The surface this antibody Fv covers lies on the PilZ domain of YcgR, the flagellar brake protein of Escherichia coli. It takes in an arginine-rich N-terminal loop, several neighbouring strands and part of the C-terminal helix. Every structure and binding outcome here comes from prediction, and none has been measured.

Target sequence: QRRRYFRISAPLHPPYFCQTKLADNSTLRFRLYDLSLGGMGALLETAKPAELQEGMRFAQIEVNMGQWGVFHFDAQLISISERKVIDGKNETITTPRLSFRFLNVSPTVERQLQRIIFS

Starting design: VH: QVQLQQSGPRLVRPSQTLSLTCAISGDSITSTGVIWSWIRQSPSRGLEWLGRTIYYKKWHNDYAVSVKSRITVNPDTSRNQFTLQLNSVTPEDTALYYCAREAQGDFSTDYFEMYWGQGTLVTVSS VL: QSALTQPASVSGSPGQSITISCTGTSSDDGDLNYISWYQQHPDKAPKVLLYELTPYSSGVSSRFSGSKSGNTASLTISGLQAEDQADYHCSSDAGEDGLVFGGGTKLTVL

This is the structural model for those sequences.
């Protein structure tokens, strides 16, 4: 059967933040946008680093989900797309959307995701 | 190709239970992560989402707050269909009822499928 | 208990651009999430035009575009054509409460 996943939206307030390390050891921060059993979508609220490319793999991306706790996922960046949004000053801006596929999902991690998604 | 075929009564008396069926062809109701929904439309309230059932290892149901005390969505795997039951109906439940199938890809907002049934106009009147 | 407000009707002439607004009423969530737009011709089920402010599929004309500003989303139809005459609905994701729809906007092509 086709791979299909139910996605839930991350809350708008408070936002959930993610972070990971790039090859130069700098920290990349992004906001969680949606979550599924197989991956996550995120918004990069800063300029896109030149080294960030589709296909890159990240170990232990930290995802802070507020009262649910802090989680770590291995993931592959599948796509970078642009998304038009209106910022807090009512100005249209283009924000990179990052789509991640989870890697090496253990039964423990899958169970944690199920609890969050199907609460 | 996916198709949703609705059936059910078009007239229901107040206080009775409205029951509608959505039969699925071209897909399995147990397709993992696919959303099977009921949505209604009336002139006074427009489109109104009622509830859904989702299969992932087991069935997961969510219902709109406005009808949560009266609604049940039931999957039927042997017949490849799902039903809406809405208890204790009033004339305010008069609407065009749709079933729908919604599916999303795991990694991209660009993948989205949605199919609608043909609609069933249900009148609640004595 | 969010609701989405749309104008009851809008009109335009062929070739013009028109914009349909969709405004949330919930004070707790200033932003709309997962904004989608549906087109509904008479006696037909709605069909998705935009998902997350972008065309649902390659079959949706580039004349349809979406934007969002705080608590308001907008559907813009450029190069208006007679076939665009229909009802237009917006929706936003309410999490486990499913979709929240606007009241719909009837577009008349003059």
């Amino acid at each position: 059967q086709r791979r299909r996943y139910f996605r839930i939206s991350a809350p708008l307030h408070p936002p959930y933040f993610c972070q990971t390390k790039l090859a130069d050891n700098s920290t990349l921060r992004f906001r969680l946008y949606d979550l599924s059993l197989g991956g996550m979508g995120a918004l990069l609220e800063t300029a896109k680093p030149a080294e960030l490319q589709e296909g890159m793999r990240f170990a232990q991306i930290e995802v802070n989900m507020g009262q649910w706790g802090v989680f770590h996922f291995d993931a592959q960046l599948i796509s970078i797309s642009e998304r038009k949004v209106i910022d807090g000053k009512n100005e249209t801006i283009t924000t990179p959307r990052l789509s991640f596929r989870f890697l090496n999902v253990s039964p423990t991690v899958e169970r944690q995701l199920q609890r969050i998604i199907f609460s | 190709q996916v198709q949703l075929q609705q059936s059910g009564p078009r007239l229901v008396r107040p206080s009775q239970t409205l029951s509608l069926t959505c039969a699925i062809s071209g897909d399995s109701i147990t397709s993992t992560g696919v959303i099977w929904s009921w949505i209604r439309q009336s002139p006074s309230r427009g489109l109104e989402w009622l509830g859904r059932t989702i299969y992932y290892k087991k069935w997961h149901n969510d219902y709109a707050v406005s009808v949560k005390s009266r609604i049940t969505v039931n999957p039927d795997t042997s017949r490849n269909q799902f039903t809406l039951q809405l208890n204790s109906v009033t004339p305010e439940d008069t609407a065009l009822y749709y079933c729908a199938r919604e599916a999303q890809g795991d990694f991209s907002t660009d993948y989205f499928e949605m199919y609608w049934g043909q609609g069933t106009l249900v009148t609640v009147s004595s | 208990q969010s609701a989405l407000t749309q104008p009851a009707s809008v009109s335009g002439s062929p070739g013009q651009s028109i914009t349909i607004s969709c405004t949330g009423t919930s004070s707790d969530d200033g932003d709309l999430n997962y904004i989608s737009w549906y087109q509904q011709h008479p006696d037909k089920a709605p069909k998705v035009l935009l998902y997350e402010l972008t065309p649902y599929s390659s079959g949706v004309s580039s004349r349809f575009s979406g934007s969002k500003s705080g608590n308001t989303a907008s559907l813009t139809i450029s190069g208006l054509q007679a076939e665009d005459q229909a009802d237009y609905h917006c929706s936003s994701d309410a999490g486990e409460d499913g979709l929240v729809f606007g009241g719909g906007t009837k577009l008349t092509v003059l």

Residues are numbered sequentially along each chain. Binder residues are marked heavy or light, and all others belong to the target.

Problem: The first trial makes the change light N33I in CDR-L1, where the asparagine rests against target L12. Does this variant hold the target more tightly than the starting design?

Solution: Seemingly not; its predicted grip probably loosens. The isoleucine still meets L12, so a greasier side chain appears to buy nothing there, and the polar amide may suit the site better. The starting design stays.

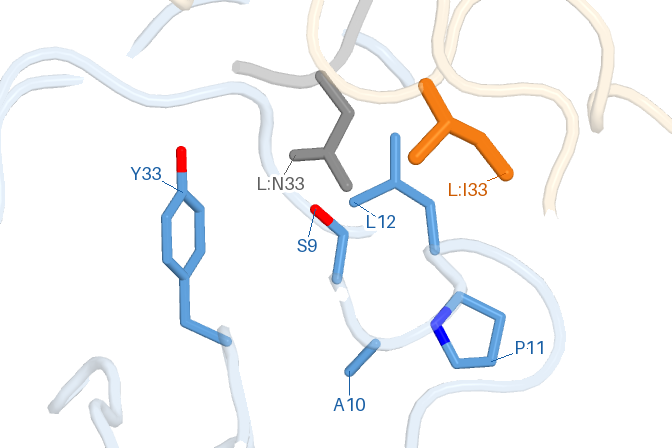
Light N33I near target S9, L12 and Y33, with the old side chain gray, the new one orange and target residues blue. Only one of the repeated predictions is pictured each time, with dashes for its possible hydrogen bonds; the discussion ignores those that don't recur across predictions.

Problem: Heavy G33, in CDR-H1, only grazes target R4, Y5 and F6. Is heavy G33F predicted to bind more strongly?

Solution: No, it appears comparable and is not kept. The new ring lies against F6, but the binder shifts and heavy D106 loses a backbone hydrogen bond with target R7. Gains and losses may cancel.

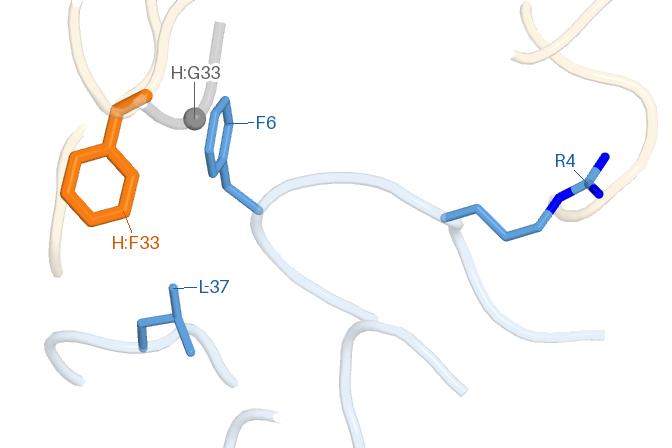
Heavy G33F with target R4, F6 and L37.

Problem: Heavy Y111Q replaces a CDR-H3 tyrosine that just brushes target R2. Should it be considered a downgrade?

Solution: No, it is modelled as essentially a lateral move, and the tyrosine stays. In a shifted pose the glutamine hardly reaches target R7, while heavy D106 gains a salt bridge with R2 and loses its backbone bond with R7, plausibly an even trade.

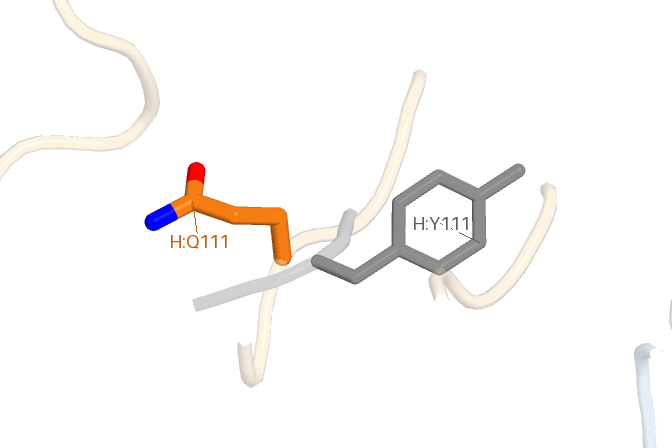
Heavy Y111Q, with the old binder laid onto the new pose.

Problem: Heavy Q104, in CDR-H3, makes glancing contact with target R4, Y5 and R7. Is heavy Q104E a stronger or weaker binder than the best design so far?

Solution: Far weaker, by prediction, and it is dropped. No reliable pose emerges, so contacts cannot explain the loss. An acid might look attractive near arginines, but nearby positive charge is no guarantee that one will fit.

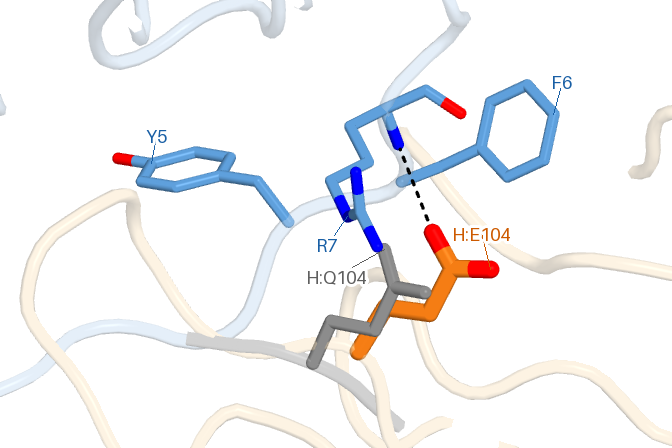
Heavy Q104E with target Y5, F6 and R7.

Problem: Heavy H60, in CDR-H2, leans on target F118. Does heavy H60F rate as positive, negative or null for affinity?

Solution: Negative in the prediction, so the histidine stays. Phenylalanine keeps the F118 contact, but despite new bonds elsewhere, CDR-H3 loses backbone hydrogen bonds with target R7 and S99. A wholly nonpolar ring may seat the binder less well.

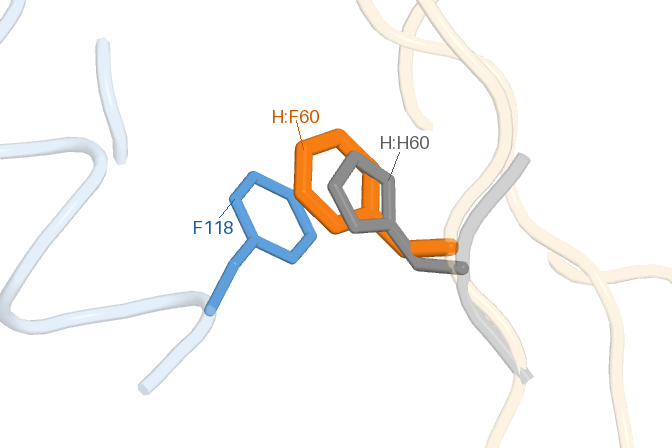
Heavy H60F with target F118.

Problem: Heavy H60Y puts tyrosine in place of the same histidine beside target F118. Does this variant hold on more tightly?

Solution: Seemingly not; its computed grip stays similar, and it is not kept. The tyrosine also meets F118, while small contacts elsewhere come and go. Since histidine and tyrosine both fare better than phenylalanine, the position may prefer a ring with a polar group.

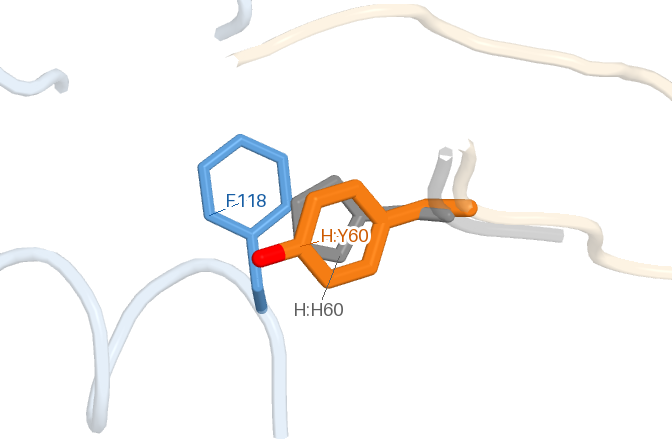
Heavy H60Y with target F118.

Problem: Light D29, in CDR-L1, has no lasting contact with the target. Is light D29V predicted to bind more strongly?

Solution: Yes, it appears to, and it becomes the best design so far. The valine makes no lasting contact either, but nearby light N33 now reaches target I86. Replacing the acid may help indirectly, by altering how the loop sits.

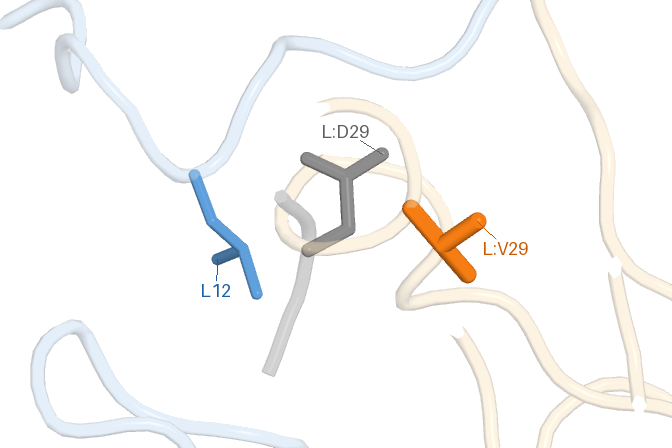
Light D29V with target L12.

Problem: With light D29V in place, heavy Y111 lies against target R2 and hydrogen-bonds to R4. Should heavy Y111N be considered a downgrade?

Solution: No, the prediction amounts to a sideways step, and the tyrosine is retained. Asparagine lets go of the target, but heavy A103 picks up R4, and heavy F107 meets target G38 and I78. Such compensation by neighbours may explain why both amides tried here are tolerated.

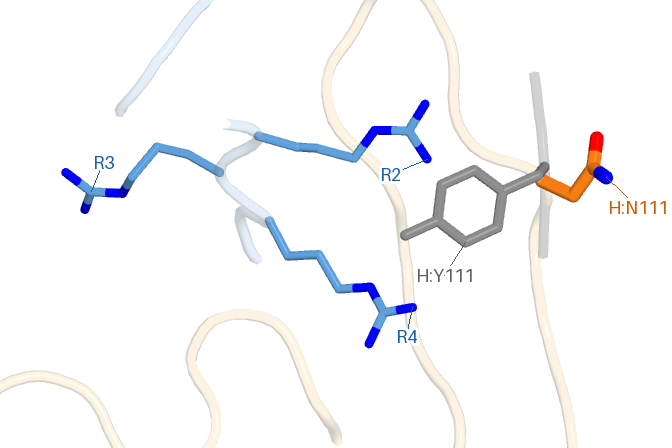
Heavy Y111N with target R2, R3 and R4.

Problem: This trial combines heavy D27E, heavy I54H and light G30Y. Heavy D27 in CDR-H1 skims target R4, heavy I54 in CDR-H2 presses on F6, and light G30 in CDR-L1 grazes L12 and H13. Is the variant stronger or weaker than the best design so far?

Solution: Much weaker, as computed, and all three changes are discarded. There is no dependable pose to inspect. Histidine could spoil the hydrophobic contact with F6, or tyrosine could crowd a loop that needs glycine, but no single change can be blamed.

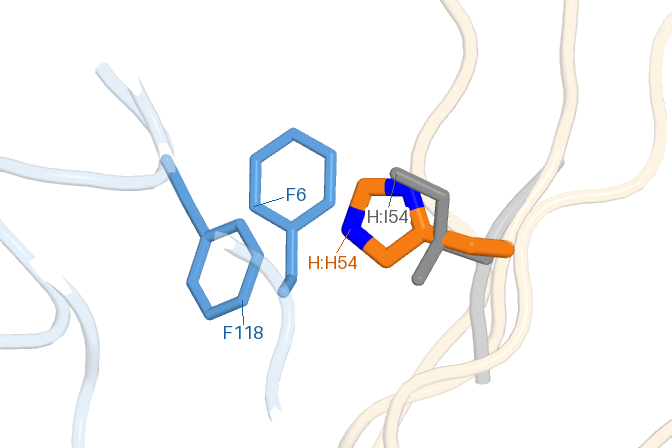
Heavy I54H with target F6 and F118.

Problem: Heavy Y56, in CDR-H2, nestles against target L37, Q114 and F118 and hydrogen-bonds to E110. Is heavy Y56L positive, negative or null for affinity?

Solution: The expected effect is negative, so the tyrosine stays. The variant cannot be placed on the target with confidence. Leucine lacks both the broad ring and the hydroxyl, which probably let tyrosine cover this patch and reach E110 at once.

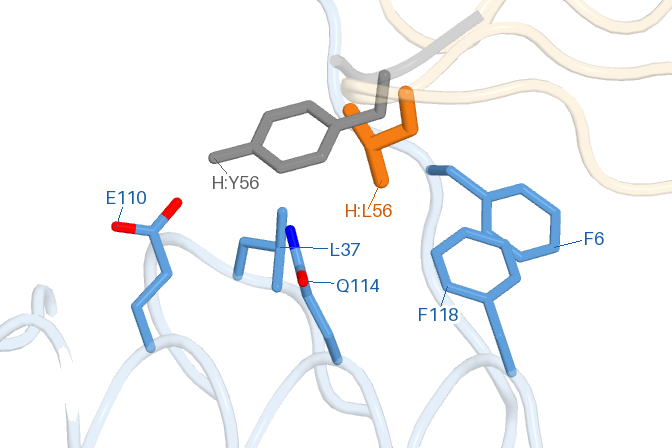
Heavy Y56L with target L37, E110, Q114 and F118.

Problem: This trial combines heavy S108D, light D31N and light E96M. Heavy S108 in CDR-H3 touches target I78, light D31 in CDR-L1 hydrogen-bonds to the backbone of H13, and light E96 in CDR-L3 brushes S119. Does the variant hold on more tightly?

Solution: Seemingly yes; its modelled grip tightens, and all three changes are carried forward. Heavy D108 still touches I78, light N31 now rests on target L12, and light M96 reaches target I8. Methionine plausibly suits that hydrophobic neighbour better than glutamate does, though the trial cannot apportion the credit.

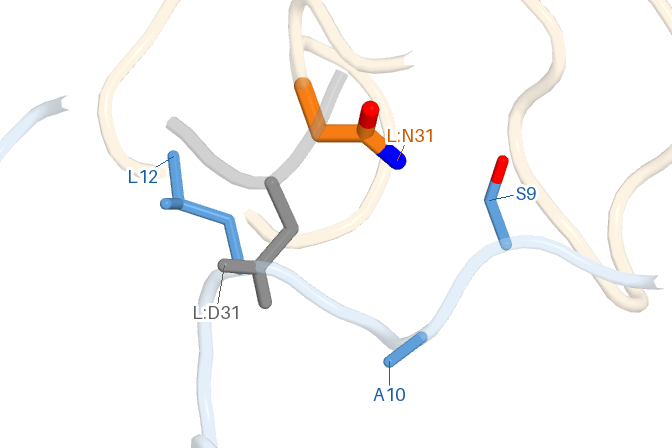
Light D31N with target S9, A10 and L12, with the old binder laid onto the new pose.

Problem: Light D97, next to that methionine in CDR-L3, makes no consistent contact with the target. Is light D97N predicted to bind more strongly?

Solution: Yes, it appears stronger and becomes the best design so far. The contacts do not explain why: the asparagine also stays clear of the target, and CDR-L1 even gives up some contact with target L12 and Y33. Removing the charge may act indirectly.

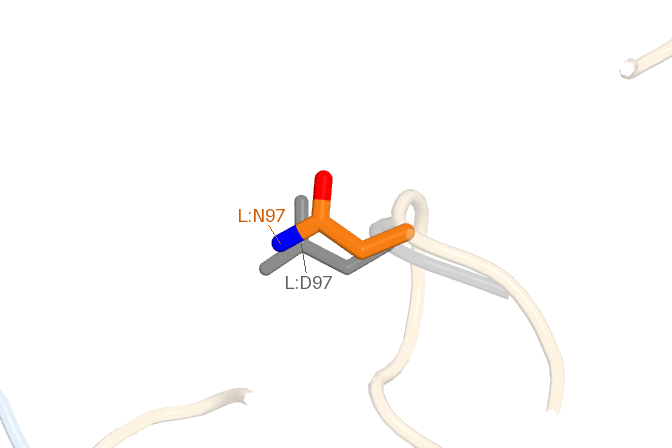
A close-up of light D97N.

Problem: This trial combines heavy G33R, heavy T109D and light N33F. Heavy G33 grazes target R4, Y5 and F6, and heavy T109 in CDR-H3 skims R7. Light N33 by now lies against target V85 and I86, with backbone-mediated hydrogen bonds to target Y33 and I86. Should the variant be considered a downgrade?

Solution: Yes, a predicted downgrade, and it is set aside. Heavy R33 meets target R3, heavy D109 forms a salt bridge with the same arginine, and light F33 touches target L12, R31, Y33, L43 and I86. Yet the binder shifts, the hydrogen bonds of light N33 disappear, and heavy Q104 loses its hold on R7. The new contacts may not repay those losses, though no one change is isolated.

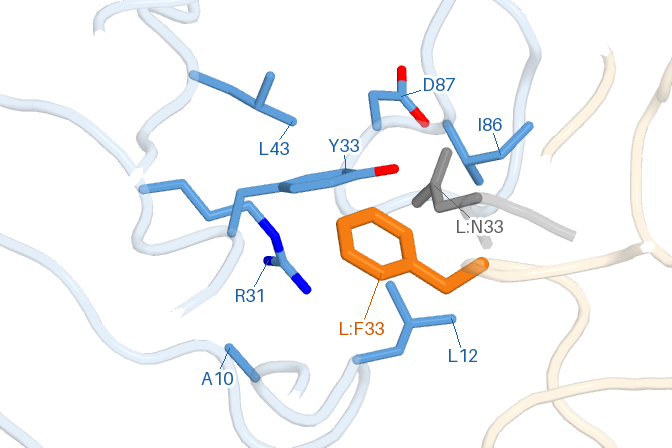
Light N33F with target L12, R31, Y33, L43 and I86.

Problem: Heavy V34, in CDR-H1, only just reaches target R4. Is heavy V34W stronger or weaker than the best design so far?

Solution: Neither; it is computed to be about on par and is not kept. Tryptophan lies against R4, as aromatic rings often do with arginine, but heavy Q104 again loses target R7, which may offset the gain.

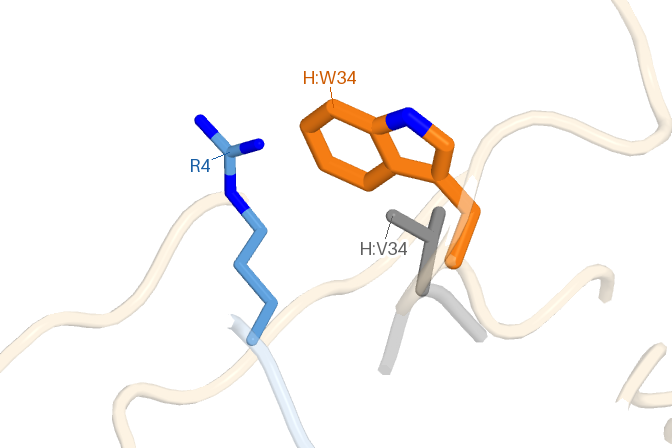
Heavy V34W with target R4.

The best design overall carries heavy S108D with light D29V, D31N, E96M and D97N. It is predicted to bind far better than the starting design, with moderate confidence in the modelled interface.

Final design: VH: QVQLQQSGPRLVRPSQTLSLTCAISGDSITSTGVIWSWIRQSPSRGLEWLGRTIYYKKWHNDYAVSVKSRITVNPDTSRNQFTLQLNSVTPEDTALYYCAREAQGDFDTDYFEMYWGQGTLVTVSS VL: QSALTQPASVSGSPGQSITISCTGTSSDVGNLNYISWYQQHPDKAPKVLLYELTPYSSGVSSRFSGSKSGNTASLTISGLQAEDQADYHCSSDAGMNGLVFGGGTKLTVL

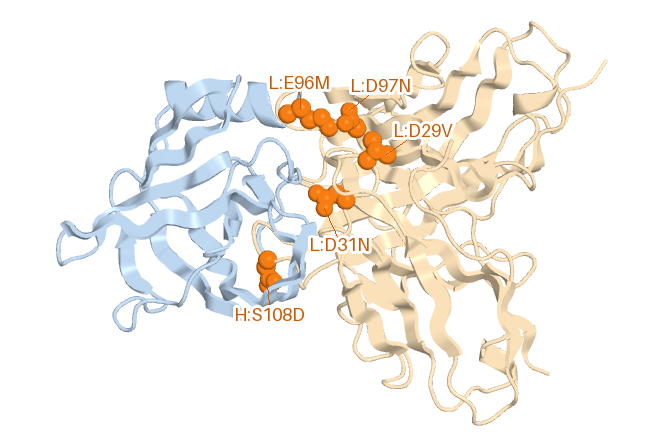
The whole final complex, with the target pale blue, the binder pale orange and side chains that differ from the start as orange spheres.

What, then, does this target want from a binder? In CDR-H2, the predictions favor tyrosine at heavy 56, spanning target L37, Q114 and F118 and bonding to E110, and a polar ring at heavy 60 against F118. The best model also has heavy I35 and heavy I54 on target F6, and heavy K57 paired with E110. In CDR-H3, heavy Q104 offers a neutral amide to target R7, while heavy F107, never varied, settles among target G39, M40, I78 and F100. Heavy 111 tolerates smaller amides.

On the light chain, the predictions favor fewer acids: valine at 29, asparagine at 97 and, as part of a combined change, asparagine at 31 and methionine at 96. That methionine ends up against target W68, I116 and S119. Light 33 is probably best left as a hydrogen-bonding asparagine.

The predictions argue against glutamate at heavy 104, leucine at heavy 56 and phenylalanine at heavy 60. They also give no reason to add bulky rings at heavy 33 or 34, where new contact with the N-terminal loop comes with losses elsewhere.